# Substitutions in an antibody Fv against a DUF1090 family protein

The target is a DUF1090 family protein from Duganella lactea.

Target sequence: MKKYLMYLFLVASVAPGLAQAQSRREMCMEKCTAEPGMLNTARQQAHDAKLKQLQDQKAAATDPQVKKQLAEQEEAELEKYQTAVEKVCKHICSAFPQ

Starting Fv, with heavy (HC) and light (LC) chains each numbered sequentially: VH: EVQLQESGAELMKPGASVKISCKATGYTDPALLFEWIKQRPGHSLEWIGEIMPALGLIYYNEKVKGKVTFTADASSNTAYMQLSSLTSEDSAVYYCARTEIRDIYWGQGTTLTVSS VL: DIELTQSPATLSVTPGDSVSLSCRASQSVSDYFHWYQQKSHESPRLLIKYTSTLESGIPSRFSGSGSGTDFTLSINSVETEDFGVYFCQQTSGQTVTFGGGTKLDIK

Predicted complex (target, then binder):
């Protein structure tokens, strides 16, 4: 039984997506959200302090349930920070078209 | 009260290079976007490209790649455009502009004359 | 590139007339579409941003409209200071382009 016909049917995958030109706004958002110092000093300091507090508490905890709860709070703080940075960057990058 | 001040007029020979500056004052937004526009006498406006110094973002019109280089000093809110290998086709007024959603400001223009 | 075609190239009017200037794009564009006035020996002056938003300090006799490929600048009751060249601009595409201009002259 010749198997070359079966190979043709099995390789009918979608070609890798055509490379789309990244828009000027998309590139701005990518650079801005990766750039340190996009928040004002007070917000940055509050975030850094909260994150350090949670990390120190997690390192000191011995109960696995407590460690898990602190890890969840750490993740929530990181998400809150990312959201704040994205909001600032959306304002800055609105200078570029979509 | 944003103001854009461009460098003074230039008279250049073919084959030379020139660097035009654009200083923004009255604005402290770290995401200052500078646009560069060319206008030959009696012609329309031609977009050369743009630079956002705070993020190191640079875009050139494909038609000017190899002719033009953008640089900037984010701390002084100054953008620079260098034109190389000048020809008579480069004789034009060169504008810088700052583009934002609410406000667009234009510099006074820098007249470049390339003459044999 | 998205080509912008302005018509007419020249428009002769008497002060007090109302006029419309047309700009057509070679492809559909978003509302990132702007209008400028340029007088002899001056920098361009922004009139309308984002299709229809009047720039601060521009008289209310100016207005903008359109979508897709067809955009219009309207001037109600032209005044003598309105004579000059008007350019359209799109910033929707990968590159920024300008129209060829419409010269508004005294009839």
């Amino acid at each position: 039984m010749k198997k070359y016909l079966m190979y043709l049917f099995l390789v009918a995958s979608v070609a890798p997506g055509l490379a789309q030109a990244q828009s000027r706004r998309e590139m701005c958002m990518e650079k801005c959200t990766a750039e340190p110092g996009m928040l004002n000093t007070a917000r940055q300091q509050a975030h850094d302090a909260k994150l350090k507090q949670l990390q120190d508490q997690k390192a000191a905890a011995t109960d696995p349930q407590v460690k898990k709860q602190l890890a969840e709070q750490e993740e929530a703080e990181l998400e809150k920070y990312q959201t704040a940075v994205e909001k600032v960057c959306k304002h800055i990058c609105s200078a570029f078209p979509q | 009260e944003v103001q854009l001040q461009e460098s003074g007029a230039e008279l250049m020979k073919p084959g030379a290079s020139v660097k035009i500056s654009c200083k923004a004052t009255g604005y402290t937004d770290p995401a200052l976007l500078f646009e560069w526009i060319k206008q030959r006498p009696g012609h329309s406006l031609e977009w050369i490209g743009e630079i956002m110094p705070a993020l190191g973002l640079i875009y050139y019109n494909e038609k000017v790649k190899g002719k033009v280089t953008f640089t900037a000093d984010a701390s002084s809110n100054t953008a620079y455009m260098q034109l190389s290998s000048l020809t008579s086709e480069d004789s034009a007024v060169y504008y810088c502009a700052r583009t934002e959603i609410r406000d667009i400001y234009w510099g006074q223009g820098t007249t470049l004359t390339v003459s044999s | 590139d998205i080509e912008l075609t302005q018509s007419p190239a020249t428009l002769s009017v008497t002060p007090g007339d109302s006029v419309s200037l047309s700009c057509r794009a070679s492809q559909s564009v978003s509302d990132y579409f702007h209008w400028y006035q340029q007088k002899s020996h001056e920098s361009p002056r922004l009139l309308i941003k984002y299709t229809s938003t009047l720039e601060s300090g521009i008289p209310s006799r100016f207005s903008g409209s359109g979508s897709g490929t067809d955009f219009t600048l309207s001037i109600n009751s032209v005044e003598t200071e309105d004579f000059g060249v008007y350019f359209c601009q799109q910033t929707s595409g990968q590159t920024v382009t300008f129209g060829g201009g419409t010269k508004l002259d005294i009839k």

All structures and outcomes here are computed predictions, not measurements.

## LC Y32→F + LC S92→T

With these substitutions, predicted binding should stay about the same. The starting Fv has no reliable pose for comparison. In the variant, LC F32 rests against target F96 and P97, and LC T92 grazes target R24 and P97. The starting Fv remains the current lead.

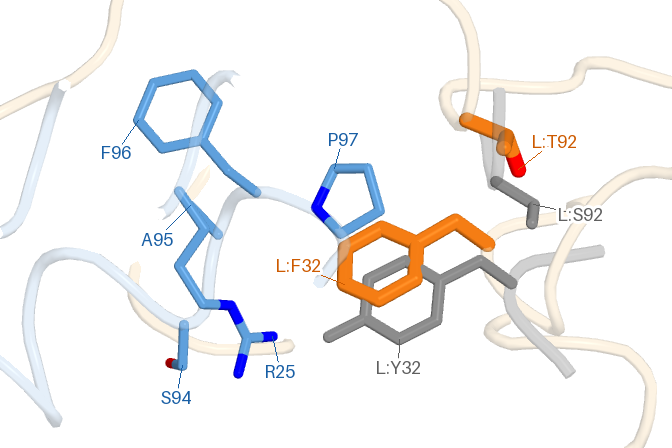
LC Y32→F + LC S92→T near target R25, F96 and P97, with old side chains gray, new ones orange and target residues blue. Throughout, dashed lines are the polar contacts of just the one model drawn; only those that persist from model to model count as bonds in the text.

## HC E50→D + LC S92→K

Against the current lead, this pair likely wins on binding by a wide margin. A defined pose appears, with HC D50 forming a salt bridge to target R24 and LC K92 just brushing target P97. The shorter acid may position its charge better, though neither substitution is tested alone here. Both carry forward.

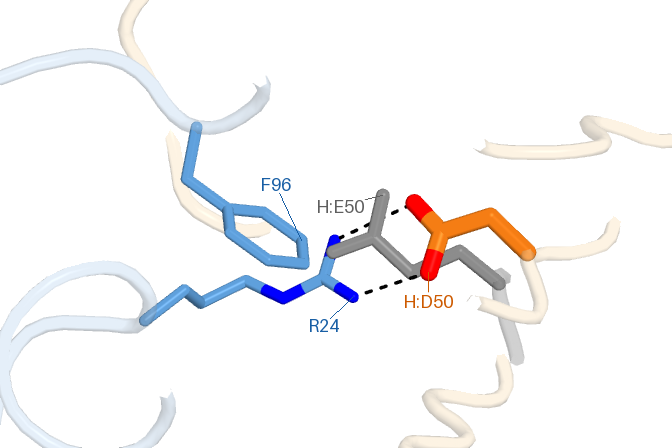
HC E50→D beside target R24 and F96.

## HC M52→R + HC Y59→F

Once these are made, the Fv is predicted to grip far more loosely. In the current lead, HC M52 sits against target I92 and F96, and HC Y59 against target R24. The variant has no dependable pose, plausibly because arginine brings charge into a hydrophobic patch.

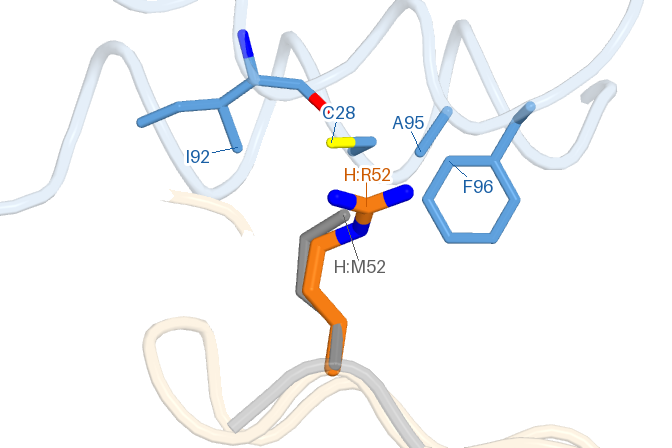
HC M52→R overlaid on the earlier pose, near target C28, I92 and F96.

## HC D50→Y + HC M52→D

With this pair applied, modelled binding should weaken sharply. Tyrosine cannot reproduce the HC D50 salt bridge to target R24, and aspartate is a poor replacement for methionine against target I92 and F96. Either could explain why no clear pose survives.

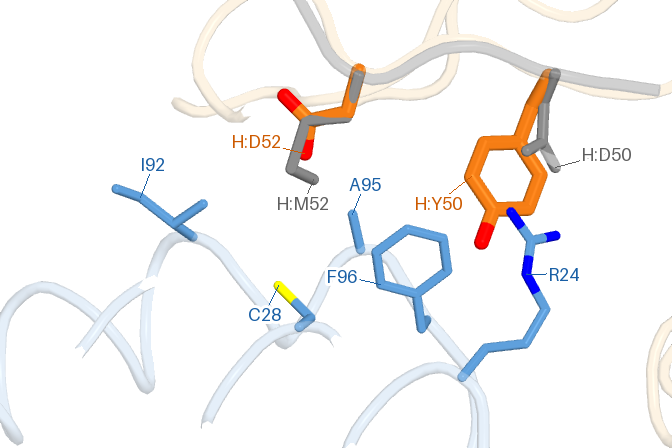
HC D50→Y + HC M52→D overlaid on the earlier pose, near target R24, I92 and F96.

## HC L55→E + LC Y32→R

This variant likely loses heavily to the current lead on binding. HC L55 had packed against target C32 and M38, with a backbone hydrogen bond to target K31. LC Y32 had contacted target P97 and hydrogen-bonded to the target Q98 backbone. Charged side chains presumably suit this packing poorly, and the pose becomes uncertain.

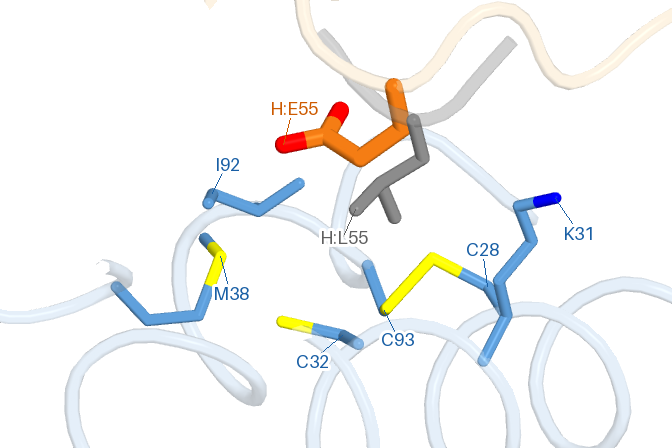
HC L55→E overlaid on the earlier pose, near target K31, C32 and M38.

## HC I101→A

After this substitution, the expected grip is about as tight as before. HC I101 had leaned on target S94, whereas alanine only skims target A95. A new salt bridge from HC E100 to target R24 may offset the lost packing. The current lead stays.

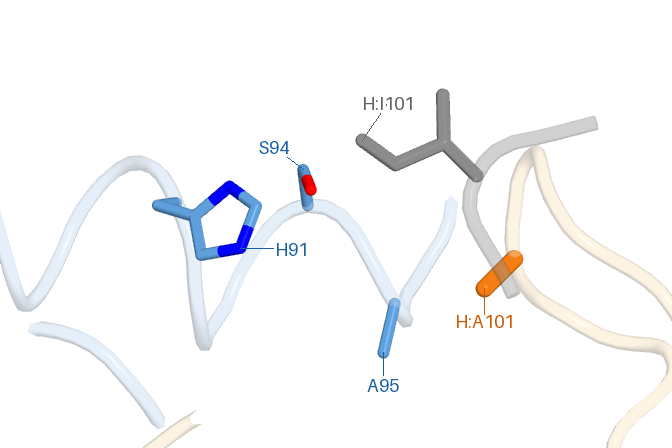
HC I101→A beside target H91, S94 and A95.

## HC Y59→V + LC T91→D

When both are applied, predicted binding should weaken. HC V59 still meets target R24, and LC D91 grazes target P97 as threonine did. LC Q94, however, loses its packing against target R24, which may contribute. The contacts don't show which substitution is responsible.

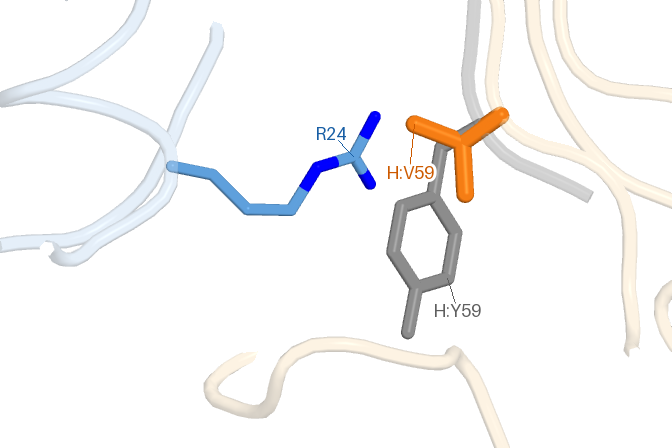
HC Y59→V beside target R24.

## HC Y59→E + HC I101→A

Against the current lead, this pair likely wins on binding, and both carry forward. HC E59 keeps the packing against target R24, while HC A101 trades packing against target S94 for light contact with target H91, S94 and A95. Elsewhere, HC P30, L57 and T99 gain contact with target M38, M27 and A95, respectively.

Since the alanine alone ties, the glutamate appears to help in this background. Its charge may complement target R24, although no salt bridge is modelled between them.

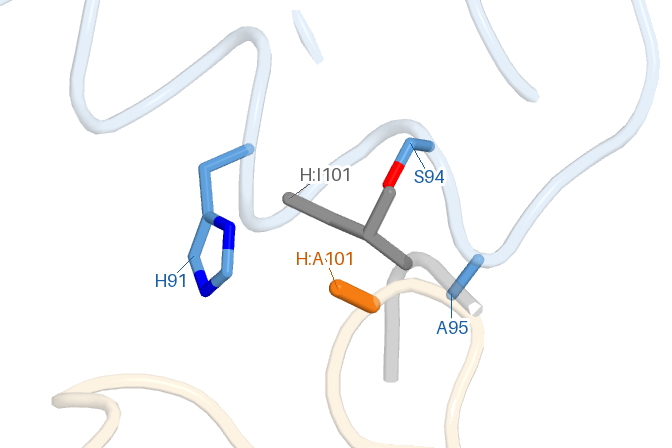
HC I101→A near target H91, S94 and A95, with the old binder overlaid on the new pose.

## LC K92→S

With the original serine restored, the Fv is predicted to grip more tightly, making this the current lead. LC K92 had hydrogen-bonded to the target Q98 backbone, while serine merely brushes target P97.

The benefit seems indirect. LC Y32 exchanges its bond to the target Q98 backbone for one to the target S94 backbone, and both it and HC R102 now pack against that residue. This apparently outweighs HC L57 losing contact with target F96.

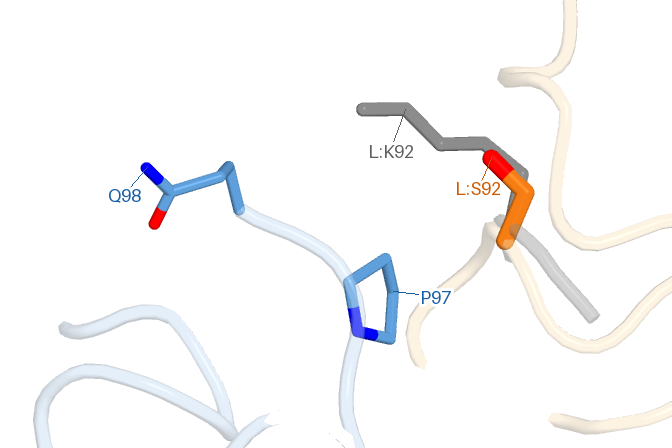
LC K92→S beside target P97 and Q98.

## HC L55→Y

With tyrosine here, modelled binding should weaken. Like leucine, it contacts target K31, C32 and E35, but it swaps target M38 for C28. HC P30 also loses target M38, and HC A31 and M52 lose target I92. The larger ring may be nudging its neighbors off the hydrophobic patch.

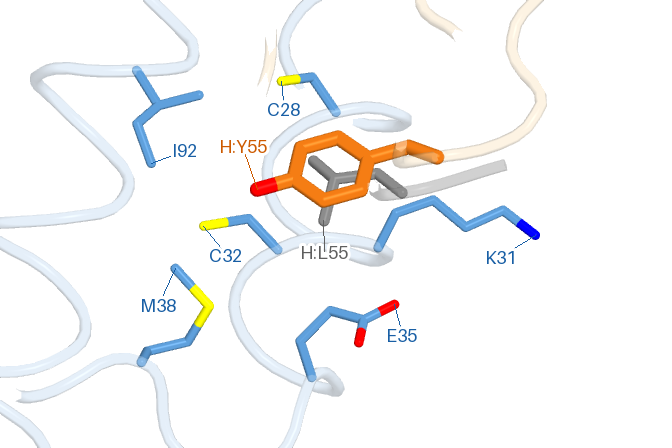
HC L55→Y among target C28, K31, C32, E35 and M38.

## HC E59→Y + HC A101→L

Against the current lead, this pair likely loses badly on binding. HC Y59 keeps the contact with target R24, and HC L101 the one with target H91. Farther away, HC P30 loses target M38 and I92, and HC L57 loses target M27. New HC L33 packing against target A95 and an HC L55 backbone hydrogen bond to target K31 apparently don't compensate.

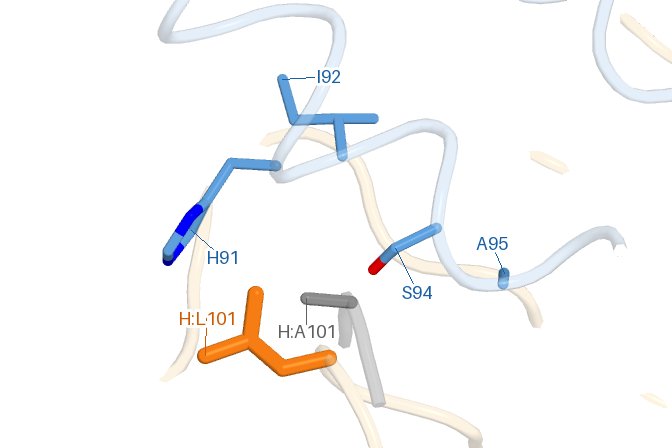
HC A101→L beside target H91, I92, S94 and A95.

## HC A31→E + LC Y32→D

Once these are made, the predicted grip is much looser. HC E31 still contacts target I92. LC Y32, though, had hydrogen-bonded to target R25 and the backbone of target S94 and F96, while packing against target S94, F96 and P97. Aspartate retains only target P97, probably for lack of reach. HC P30 and R102 lose packing too.

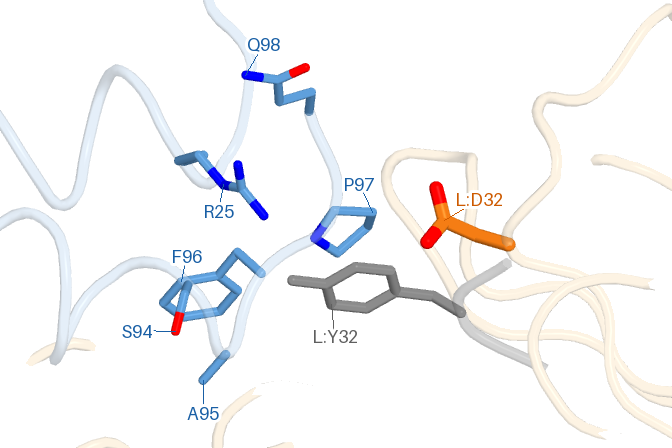
LC Y32→D beside target R25, S94, F96 and P97.

## HC E59→Y + HC A101→G

With this pair, predicted binding should hold roughly steady, so the current lead stays. HC Y59 maintains contact with target R24, and glycine only skims target H91, where alanine had packed.

The much weaker predicted binder HC E59→Y + HC A101→L differs only at HC 101, which implicates its leucine. Isoleucine tied with alanine earlier, so shape or background may matter alongside size.

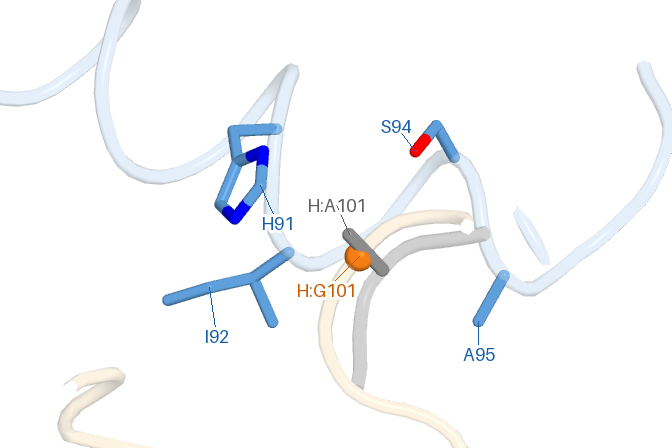
HC A101→G beside target H91, I92, S94 and A95.

## HC L33→Y + HC L55→S

This variant likely falls far behind the current lead on binding. HC L33 had rested on target F96, and HC L55 on target K31, C32, E35 and M38, but now no convincing pose emerges. Tyrosine may crowd the first site, while serine offers little nonpolar surface to the second.

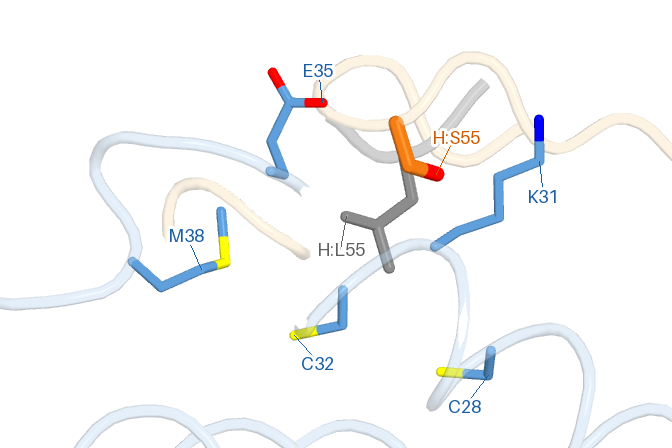
HC L55→S near target K31, C32, E35 and M38.

## HC A101→N + LC Y32→D

After these substitutions, the Fv is expected to hold far more loosely. HC N101 replaces packing against target H91 with a hydrogen bond, but LC D32 again keeps only target P97. HC L55 trades packing against target K31 for a backbone hydrogen bond, and HC P30 and L57 lose target M38 and M27, respectively. LC Y32→D is a repeat suspect, though never tested alone.

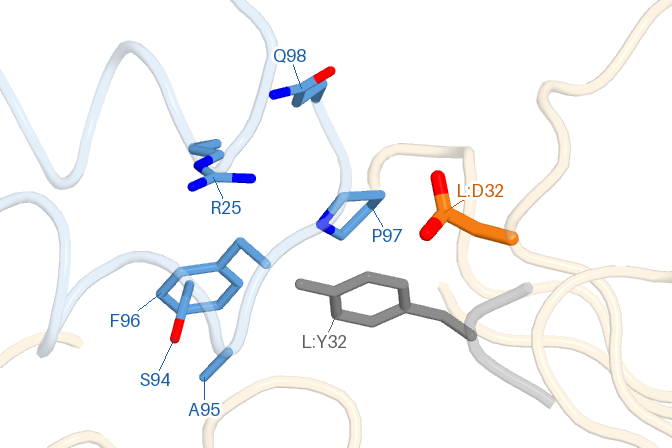
LC Y32→D near target R25 and S94 through Q98.

## HC R102→Y + LC Y50→N

When both are applied, modelled binding should drop steeply. HC R102 had packed against target S94 and LC Y50 had grazed it, but neither replacement makes a steady contact. HC L55, T99 and A101 also lose target M38, A95 and H91, respectively, suggesting a wider shift in fit.

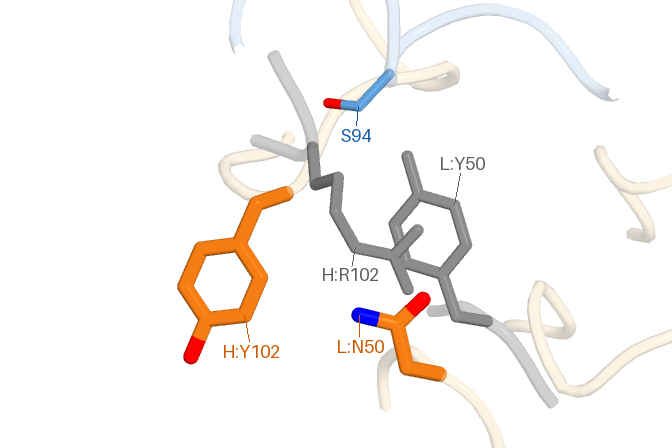
HC R102→Y + LC Y50→N beside target S94.

## HC D29→S + HC A31→R

Against the current lead, this pair likely loses on binding by a large margin. Serine gives up the HC D29 hydrogen bond to target H91. HC R31 keeps target I92 and reaches target M38, but HC P30 loses both and HC L55 loses the latter. The long arginine may be displacing its neighbors.

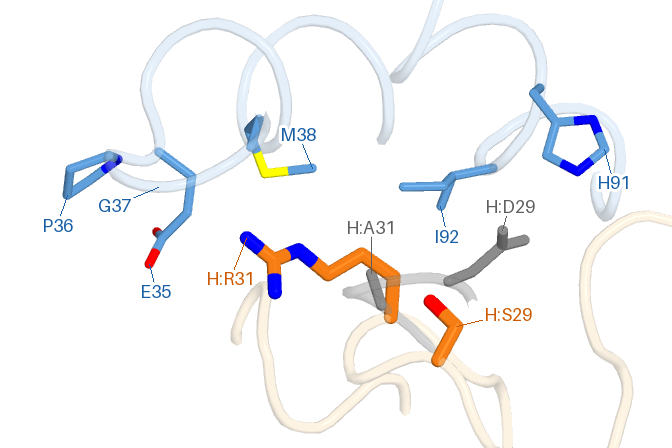
HC D29→S + HC A31→R near target M38, H91 and I92.

## What this target wants

The best design overall carries HC E50→D + HC Y59→E + HC I101→A, with the LC back at its starting sequence. Its predicted binding is far better than the starting Fv's, with moderate confidence in the interface.

Final sequence: VH: EVQLQESGAELMKPGASVKISCKATGYTDPALLFEWIKQRPGHSLEWIGDIMPALGLIEYNEKVKGKVTFTADASSNTAYMQLSSLTSEDSAVYYCARTEARDIYWGQGTTLTVSS VL: DIELTQSPATLSVTPGDSVSLSCRASQSVSDYFHWYQQKSHESPRLLIKYTSTLESGIPSRFSGSGSGTDFTLSINSVETEDFGVYFCQQTSGQTVTFGGGTKLDIK

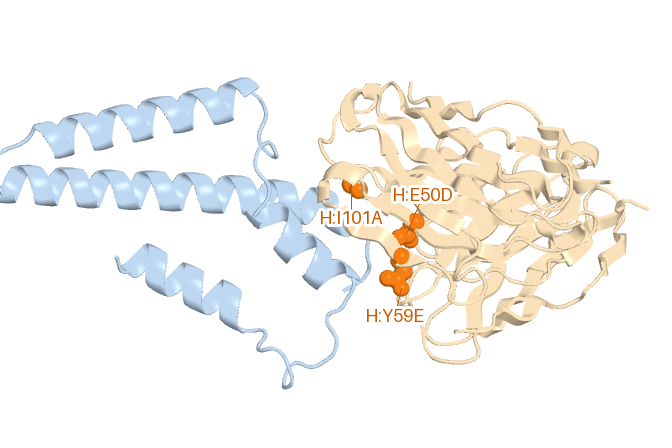
The final complex, with the target pale blue, the binder pale orange and side chains that differ from the start as orange spheres.

The predictions favor acidic side chains around target R24: aspartate at HC 50 for the salt bridge and, less strictly, glutamate at HC 59. They favor nonpolar HC P30, A31, L33, M52, L55 and L57 over the surface that includes target M27, C32, M38, I92 and F96.

Along target H91 through P97, they favor keeping LC Y32 for its ring and hydrogen bonds, HC D29 for its hydrogen bond, and HC T99 and R102 for packing. Alanine or glycine suits HC 101, and serine is preferred to lysine at LC 92.

They disfavor tyrosine at HC 55 and leucine at HC 101. Charge at HC 31, 52 or 55 or at LC 32 also looks worth avoiding, though that evidence comes entirely from paired substitutions.